The target is a DUF192 domain-containing protein from Candidatus Pacearchaeota.

Target sequence: MVVINHKGKKINIPAKKVSFFSTGLIFRTKNTKNLWFRNLPKGNFSLTSLFVFFPFLVLWLDEKNNVIDTRIAGPFKLSIKTKRIFSSIIEIPLNKRNIKIINFFVGKGNI

Starting nanobody, numbered sequentially along the chain, as is the target: DVQLQASGGGSVQAGGSLRLSCVASQNLFNFHIMGWYRQVPGSQRERVALIVDDITTYAGSVEGRFTISRDNAKNSIYLQMNNLKPEDSAVYYCRAWSNGPYWGQGTQVTVSS

In silico complex, binder last:
Amino acid sequence: MVVINHKGKKINIPAKKVSFFSTGLIFRTKNTKNLWFRNLPKGNFSLTSLFVFFPFLVLWLDEKNNVIDTRIAGPFKLSIKTKRIFSSIIEIPLNKRNIKIINFFVGKGNI
Amino acid sequence: DVQLQASGGGSVQAGGSLRLSCVASQNLFNFHIMGWYRQVPGSQRERVALIVDDITTYAGSVEGRFTISRDNAKNSIYLQMNNLKPEDSAVYYCRAWSNGPYWGQGTQVTVSS
Repeated sequence: MVVINHKGKKINIPAKKVSFFSTGLIFRTKNTKNLWFRNLPKGNFSLTSLFVFFPFLVLWLDEKNNVIDTRIAGPFKLSIKTKRIFSSIIEIPLNKRNIKIINFFVGKGNI
Repeated sequence: DVQLQASGGGSVQAGGSLRLSCVASQNLFNFHIMGWYRQVPGSQRERVALIVDDITTYAGSVEGRFTISRDNAKNSIYLQMNNLKPEDSAVYYCRAWSNGPYWGQGTQVTVSS
């Protein structure tokens, strides 16, 4: 579980903690766990979805777990990036288990 | 840039049906979330129905009466609205996400008692 802040609301997201060196969602199915990339070098380096076979929601977080940018990422994208400086990332597959999280970000939110 | 054009609104008596259509200017295979929203004057737009990849979800007030569907060959999504009630009266908008969100122009639905 990770508690994040978005637009003044706190949200609990079930996620597996992974390191900077994790392969992430590569070669997994869309039913895999949500991933929380913690303790990243501070910056705005890009992600890739090469060899990811399903769409997912990307949340970029600052050091206080505020959501600072969001993206729906498709499979096989060479580069997925934000212009913002971030400290961690959550990757959330678009699947049935995650429907309430997805509805929160796309319902009345700014995504 | 993506353009979404919603149509199919109109006036109907309570208990009636309408089918809304939304046509995209590009292929839908890049849109991983698509949906319908509605707005009454003085309120924020609210979610009515979404397709998330192949999973449909609905607002509680319309579940069982409305059905969202998608036809990738026609670059279109639809909202079949059955058993309409006066509280369903609103401007309906389609929405789609690829690398960011896009809104369609609204179509008015008016349900008289």

Every structure here is a computer model, and every verdict on binding is a prediction drawn from it, not a measurement.

The first candidate makes two swaps in the starting design, which serves as the template: I55L in CDR2 and R95Y in CDR3. I55 rests against the target's N95 and K96, while R95 hydrogen bonds to the target backbone at V106 and I111. The result is a poorer predicted binder. Leucine keeps the same neighbors, but tyrosine only grazes the target, and the nanobody's P101 shifts from target I111 to N110. The lost hydrogen bonds may matter, though the swaps are not tested separately.

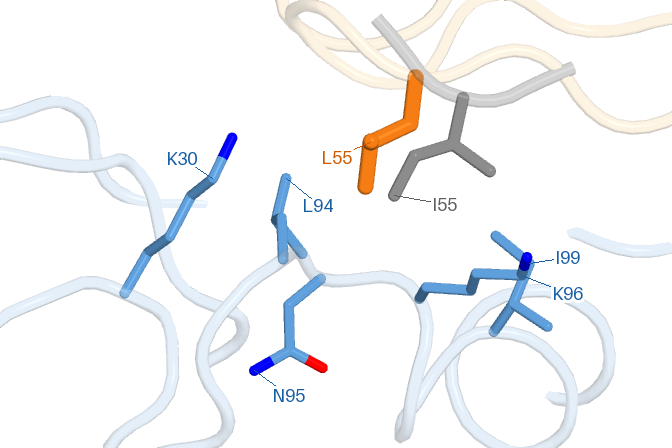
I55L near target N95, K96 and I99, with the old side chain gray, the new one orange and target residues blue. Throughout, dashed lines are the polar contacts of just the one model drawn; the description keeps to bonds found in a majority of the models.

Next come L50F and D54L, both in CDR2. L50 lightly brushes the target's N103 and V106, and D54 just reaches its K30. This candidate is a poorer predicted binder than the template. Phenylalanine settles against target N103, V106 and G107, but L54 finds no lasting partner, and the nanobody's V52 loses target I102. The ring may displace its neighbor, or removing a negative charge near a lysine may be costly.

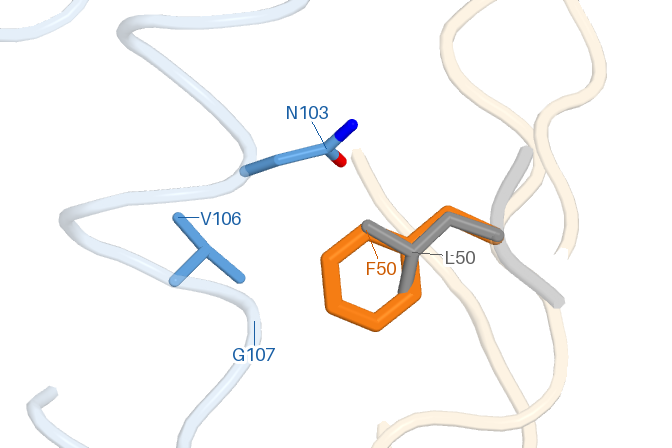
L50F beside target N103, V106 and G107.

H32Y changes a CDR1 histidine that lies against the target's P55, I72 and G74. It makes a better predicted binder and becomes the template. Tyrosine keeps those contacts and extends to target P75, while the nanobody's D53 gains contact with target P55. Prolines and glycine offer a surface that a flat aromatic ring can cover well, and tyrosine probably covers more of it than histidine does.

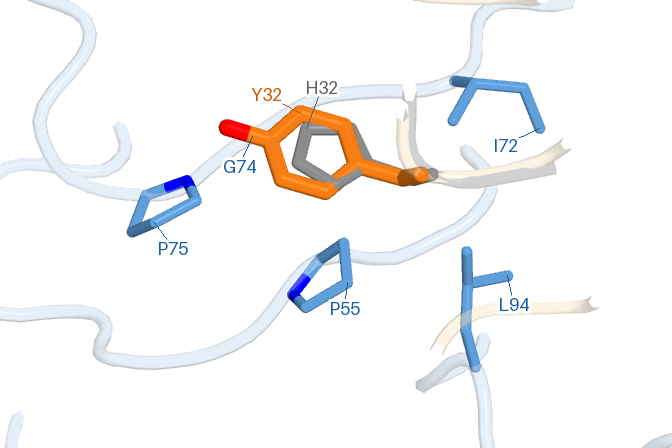
H32Y among target P55, I72, G74, P75 and L94.

Y32Q puts glutamine in place of that tyrosine, which spans target P55, I72, G74 and P75. The candidate is a poorer predicted binder. Glutamine falls short of P75, and contacts slip elsewhere, including the hydrogen bond from the nanobody's W97 to the backbone of target I111. A flexible, polar side chain seems a poor substitute for a ring on this largely nonpolar patch.

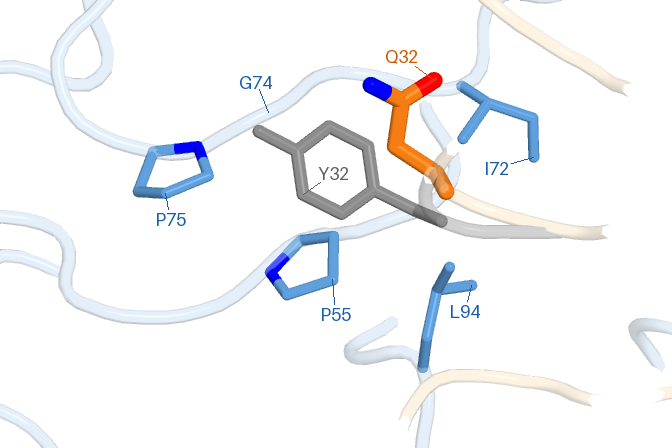
Y32Q with target P55, I72, G74 and P75.

V52I enlarges a CDR2 valine nestled among the target's L94, I99 and I102. Predicted binding is about the same, so the template stays. Isoleucine meets the same residues, although the nanobody's W97 loses its backbone hydrogen bond. This hydrophobic spot apparently has room for an extra carbon without rewarding it.

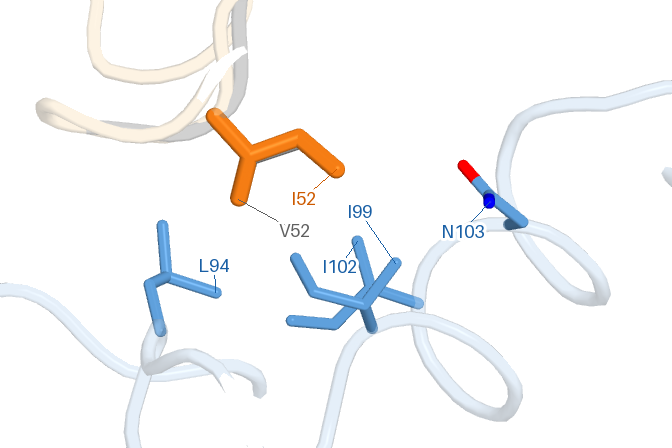
V52I next to target L94, I99 and I102.

The next candidate pairs R95M with S98K in CDR3. In the current template, R95 hydrogen bonds to the target backbone at G109 and I111, and S98 skims target I72. The pair leaves predicted binding essentially unchanged and is not kept. Methionine makes no consistent contact, while K98 forms a backbone-to-backbone hydrogen bond with I72 and the nanobody's I33 picks up target V106. Either such gains offset the loss, or the arginine is less important than its bonds suggest.

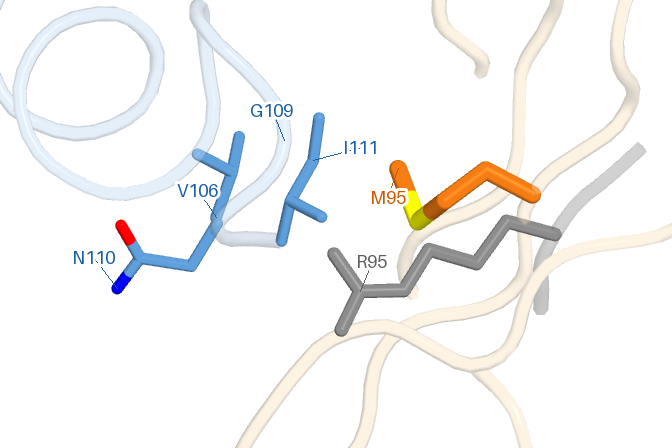
R95M near target V106, G109, N110 and I111.

D53S and P101F alter opposite sides of the interface. D53, in CDR2, forms a salt bridge with target K30 and touches target P55; P101, in CDR3, leans on target I111. This is an equally good predicted binder, and the template stands. Serine gives up the salt bridge, and phenylalanine takes over the I111 contact. The bridge may be worth little, as is common for charge pairs exposed to water, though the second swap could mask its loss.

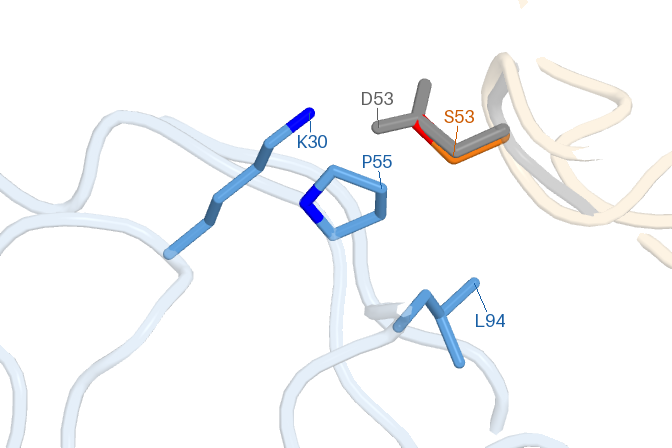
D53S beside target K30, P55 and L94.

I55P and R95K follow. I55 now sits against target N95, K96 and I99, and R95 still bonds to the backbone of target G109 and I111. Together they give a poorer predicted binder. Proline loses target N95, and lysine, despite keeping the positive charge, makes only glancing contacts. Lysine lacks arginine's broad hydrogen-bonding tip, and proline constrains the loop's backbone, so either could be responsible.

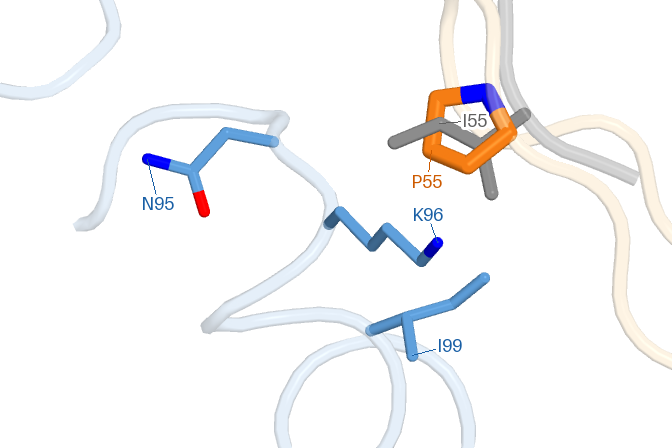
I55P with target N95, K96 and I99.

W97L shrinks a CDR3 tryptophan that touches target I72, V106 and I111 and hydrogen bonds to the I111 backbone. Predicted binding holds roughly level, and the swap is set aside. Leucine keeps V106 and I111 but loses I72 and the hydrogen bond, and a salt bridge between the nanobody's D54 and target K30 also disappears. A smaller hydrophobic side chain appears to be enough here.

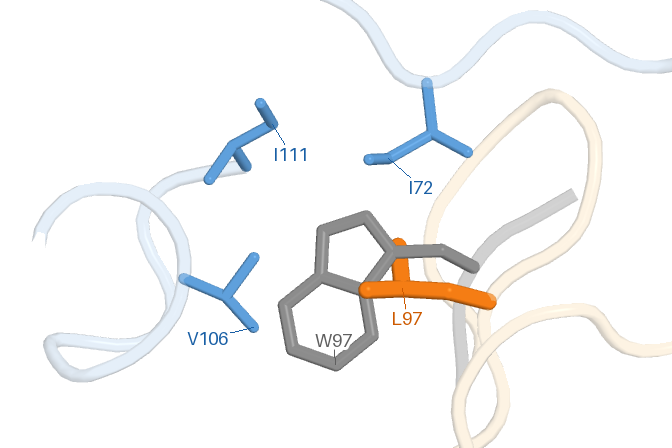
W97L among target I72, V106 and I111.

I33Y is combined with R95D. I33, in CDR1, contacts the target's I72 and L94, while R95D reverses the charge of the residue bonded to the backbone of target G109 and I111. The candidate comes out about even with the template as a predicted binder and is not adopted. However, the nanobody docks differently, with Y33 against I72 and D95 lacking any stable contact. The tie therefore says little about how either swap would fare in the original orientation.

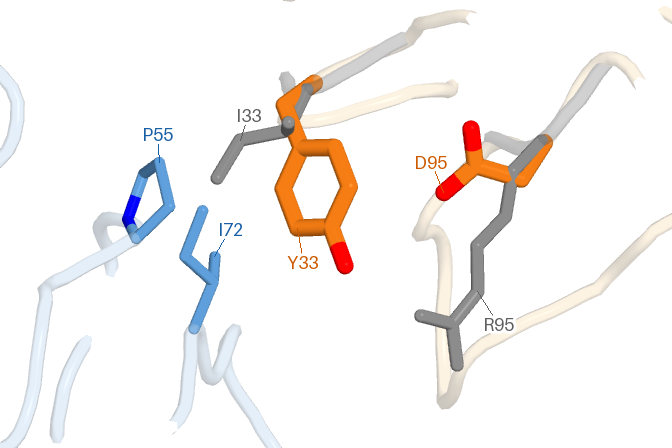
I33Y and R95D with target P55 and I72, the old binder overlaid on the new pose.

Y32N returns to the tyrosine covering target P55, I72, G74 and P75. It is a much poorer predicted binder. Asparagine reaches only P55, and the nanobody's D54 loses its salt bridge to target K30. Asparagine is shorter than glutamine and fares worse, which suggests that reach across this patch matters.

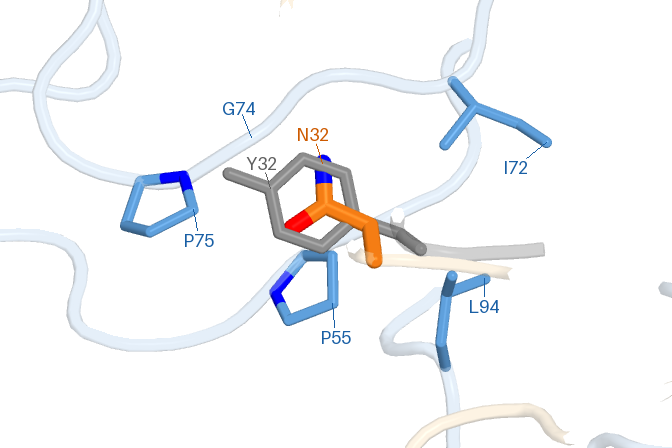
Y32N near target P55, I72, G74 and P75.

The next candidate carries I33R and I55L. The isoleucine at 33 lies against target I72 and L94, and the one at 55 against target N95, K96 and I99. The outcome is a much poorer predicted binder, with no reliable docked structure from which to read contacts. A long, charged arginine between hydrophobic residues is the likelier problem, although I55L also appeared in an earlier losing pair.

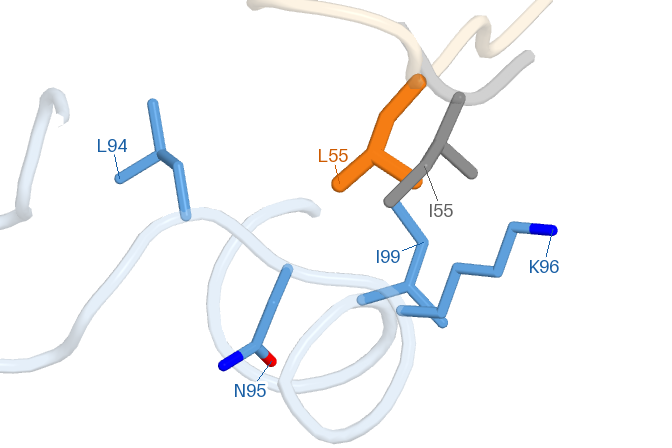
I55L with target L94, N95, K96 and I99.

W97I and N99D both change CDR3. W97 touches target I72, V106 and I111 and bonds to the last one's backbone, whereas N99 only brushes target R71 and I72. This candidate is a better predicted binder and takes over as the template. I97 keeps just I72, and D99 forms a salt bridge with target K77. An acid suits a spot near lysine and arginine, and isoleucine may fit more easily than tryptophan, but neither swap can be credited alone.

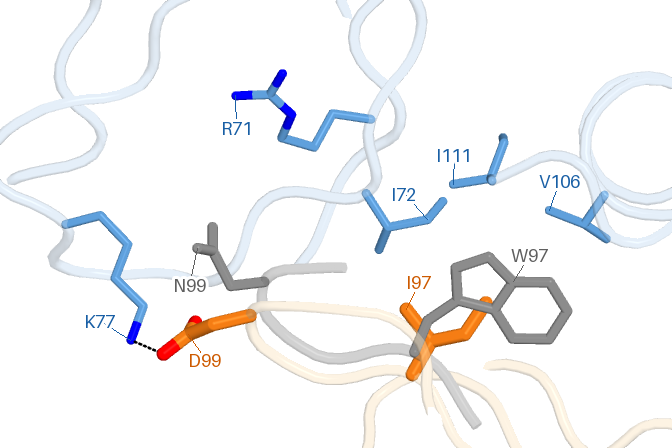
W97I and N99D with target R71, I72, K77, V106 and I111.

V52I is now tried alongside T57Y in CDR2. V52 contacts target L94, I99 and I102, while T57 touches target I99 and hydrogen bonds to target N103. The pair yields a better predicted binder, and both swaps enter the template. Y57 lies along the target helix at I99, K100 and N103, and I52 retains only I102. The nanobody's L50 closes in on target N103 and V106, and its framework R47 gains a hydrogen bond to N103. Since V52I alone was neutral on an earlier template, tyrosine's broader coverage of the helix is the more plausible cause.

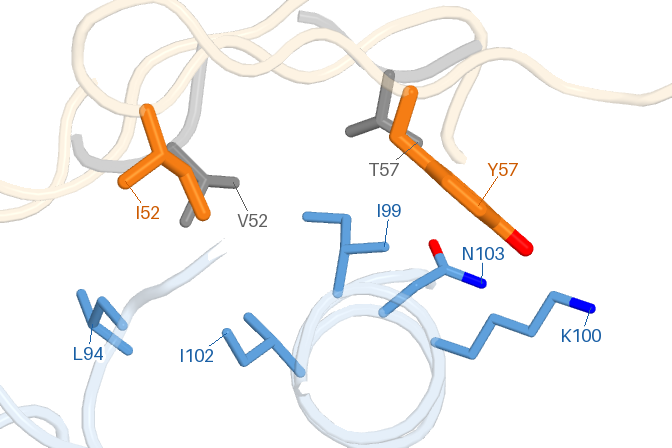
T57Y and V52I beside target L94, I99, K100, I102 and N103.

Y32W and S98R introduce larger side chains in CDR1 and CDR3. Y32 covers target P55, I72, G74 and P75, and S98 hardly meets target I72. The candidate is a poorer predicted binder. Tryptophan touches the same residues as tyrosine, and arginine is as loosely engaged as serine, so the contacts do not explain the drop.

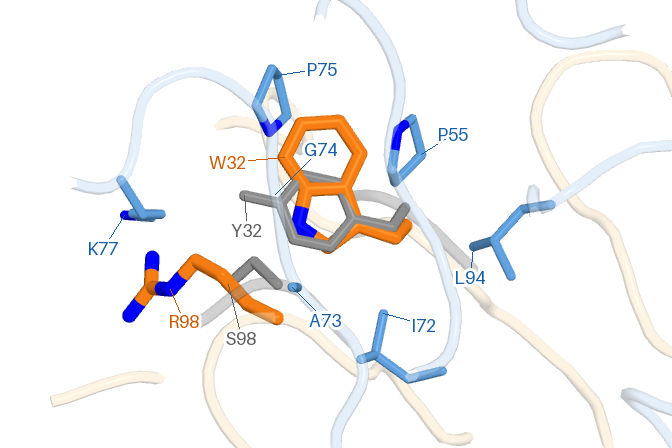
Y32W and S98R with target P55, I72, G74, P75 and K77.

L50S replaces the CDR2 leucine that now presses against target N103 and V106. This single swap makes a much poorer predicted binder. Serine just grazes N103, and the nanobody's framework loosens around target G107, where Y37 loses contact and R47 loses a backbone hydrogen bond. Leucine probably fills a space against the helix that a small polar residue leaves open.

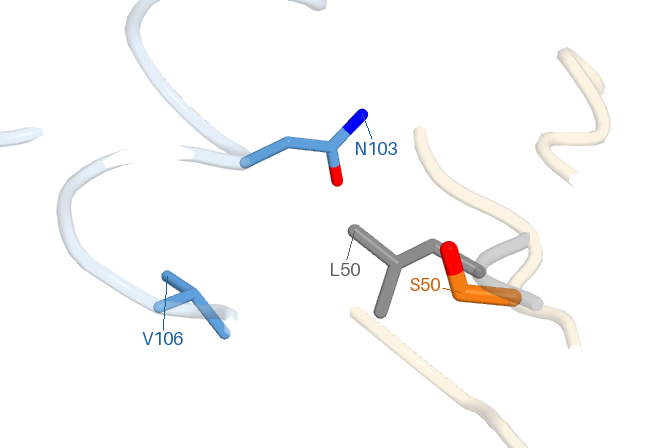
L50S next to target N103 and V106.

I33V and I97Y change two nanobody isoleucines that both touch target I72, with I33 also reaching target L94. The result is a much poorer predicted binder. Valine trades L94 for target V106, and tyrosine leaves I72 for target I111. The nanobody also loses R47's backbone bond to target G107 and D53's salt bridge to target K30. Reshaping the packing around I72 may unsettle the wider interface, but the blame cannot be divided between the swaps.

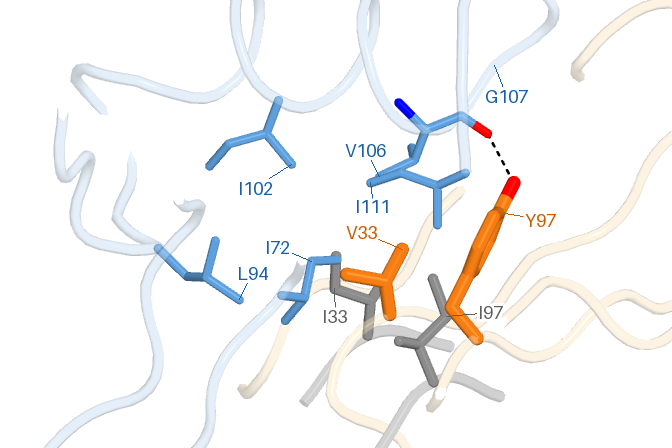
I33V and I97Y among target I72, L94, V106 and I111.

Y32F and I33R alter neighbors in CDR1, removing the hydroxyl from the ring over target P55, I72, G74 and P75 and placing a charge by target I72 and L94. This is a much poorer predicted binder, and the model cannot place it on the target with confidence. Both candidates containing I33R behave this way, which points toward the arginine and leaves the effect of phenylalanine unknown.

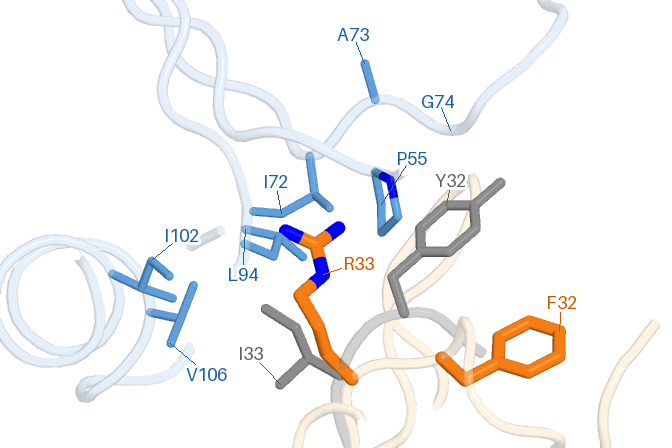
Y32F and I33R with target P55, I72, G74 and L94, the variant overlaid on the earlier design's pose.

The best design overall carries H32Y, V52I, T57Y, W97I and N99D. It is a much better predicted binder than the starting nanobody, and its interface is modeled with confidence.

Final sequence: DVQLQASGGGSVQAGGSLRLSCVASQNLFNFYIMGWYRQVPGSQRERVALIIDDITYYAGSVEGRFTISRDNAKNSIYLQMNNLKPEDSAVYYCRAISDGPYWGQGTQVTVSS

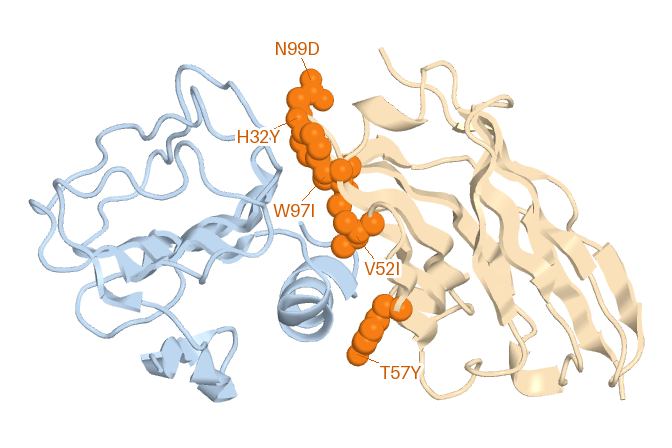
The final complex, with the target pale blue, the binder pale orange and side chains that differ from the start as orange spheres.

For this target, the predictions favor a nanobody that covers two surfaces. On the patch formed by target P55, I72, G74 and P75, they prefer tyrosine at binder position 32, with isoleucines at 33 and 97 meeting I72. Along the target helix from K96 to G107, they favor hydrophobic side chains at binder positions 50, 52 and 55 and tyrosine at 57. Leucine at 50 is especially well supported, while 52 accepts valine or isoleucine. Framework Y37 and R47 add hydrogen bonds to the same helix.

The evidence for charged residues is softer. The binder's R95 bonds to the target backbone and its D53 pairs with target K30, yet each can be replaced in a paired swap without a predicted loss. Aspartate at 99 arrives in a winning pair, but its bridge to target K77 is not among the final model's contacts. The predictions argue most clearly against glutamine or asparagine at 32, serine at 50 and, probably, arginine at 33, all of which put polar groups where this target presents mostly nonpolar surface.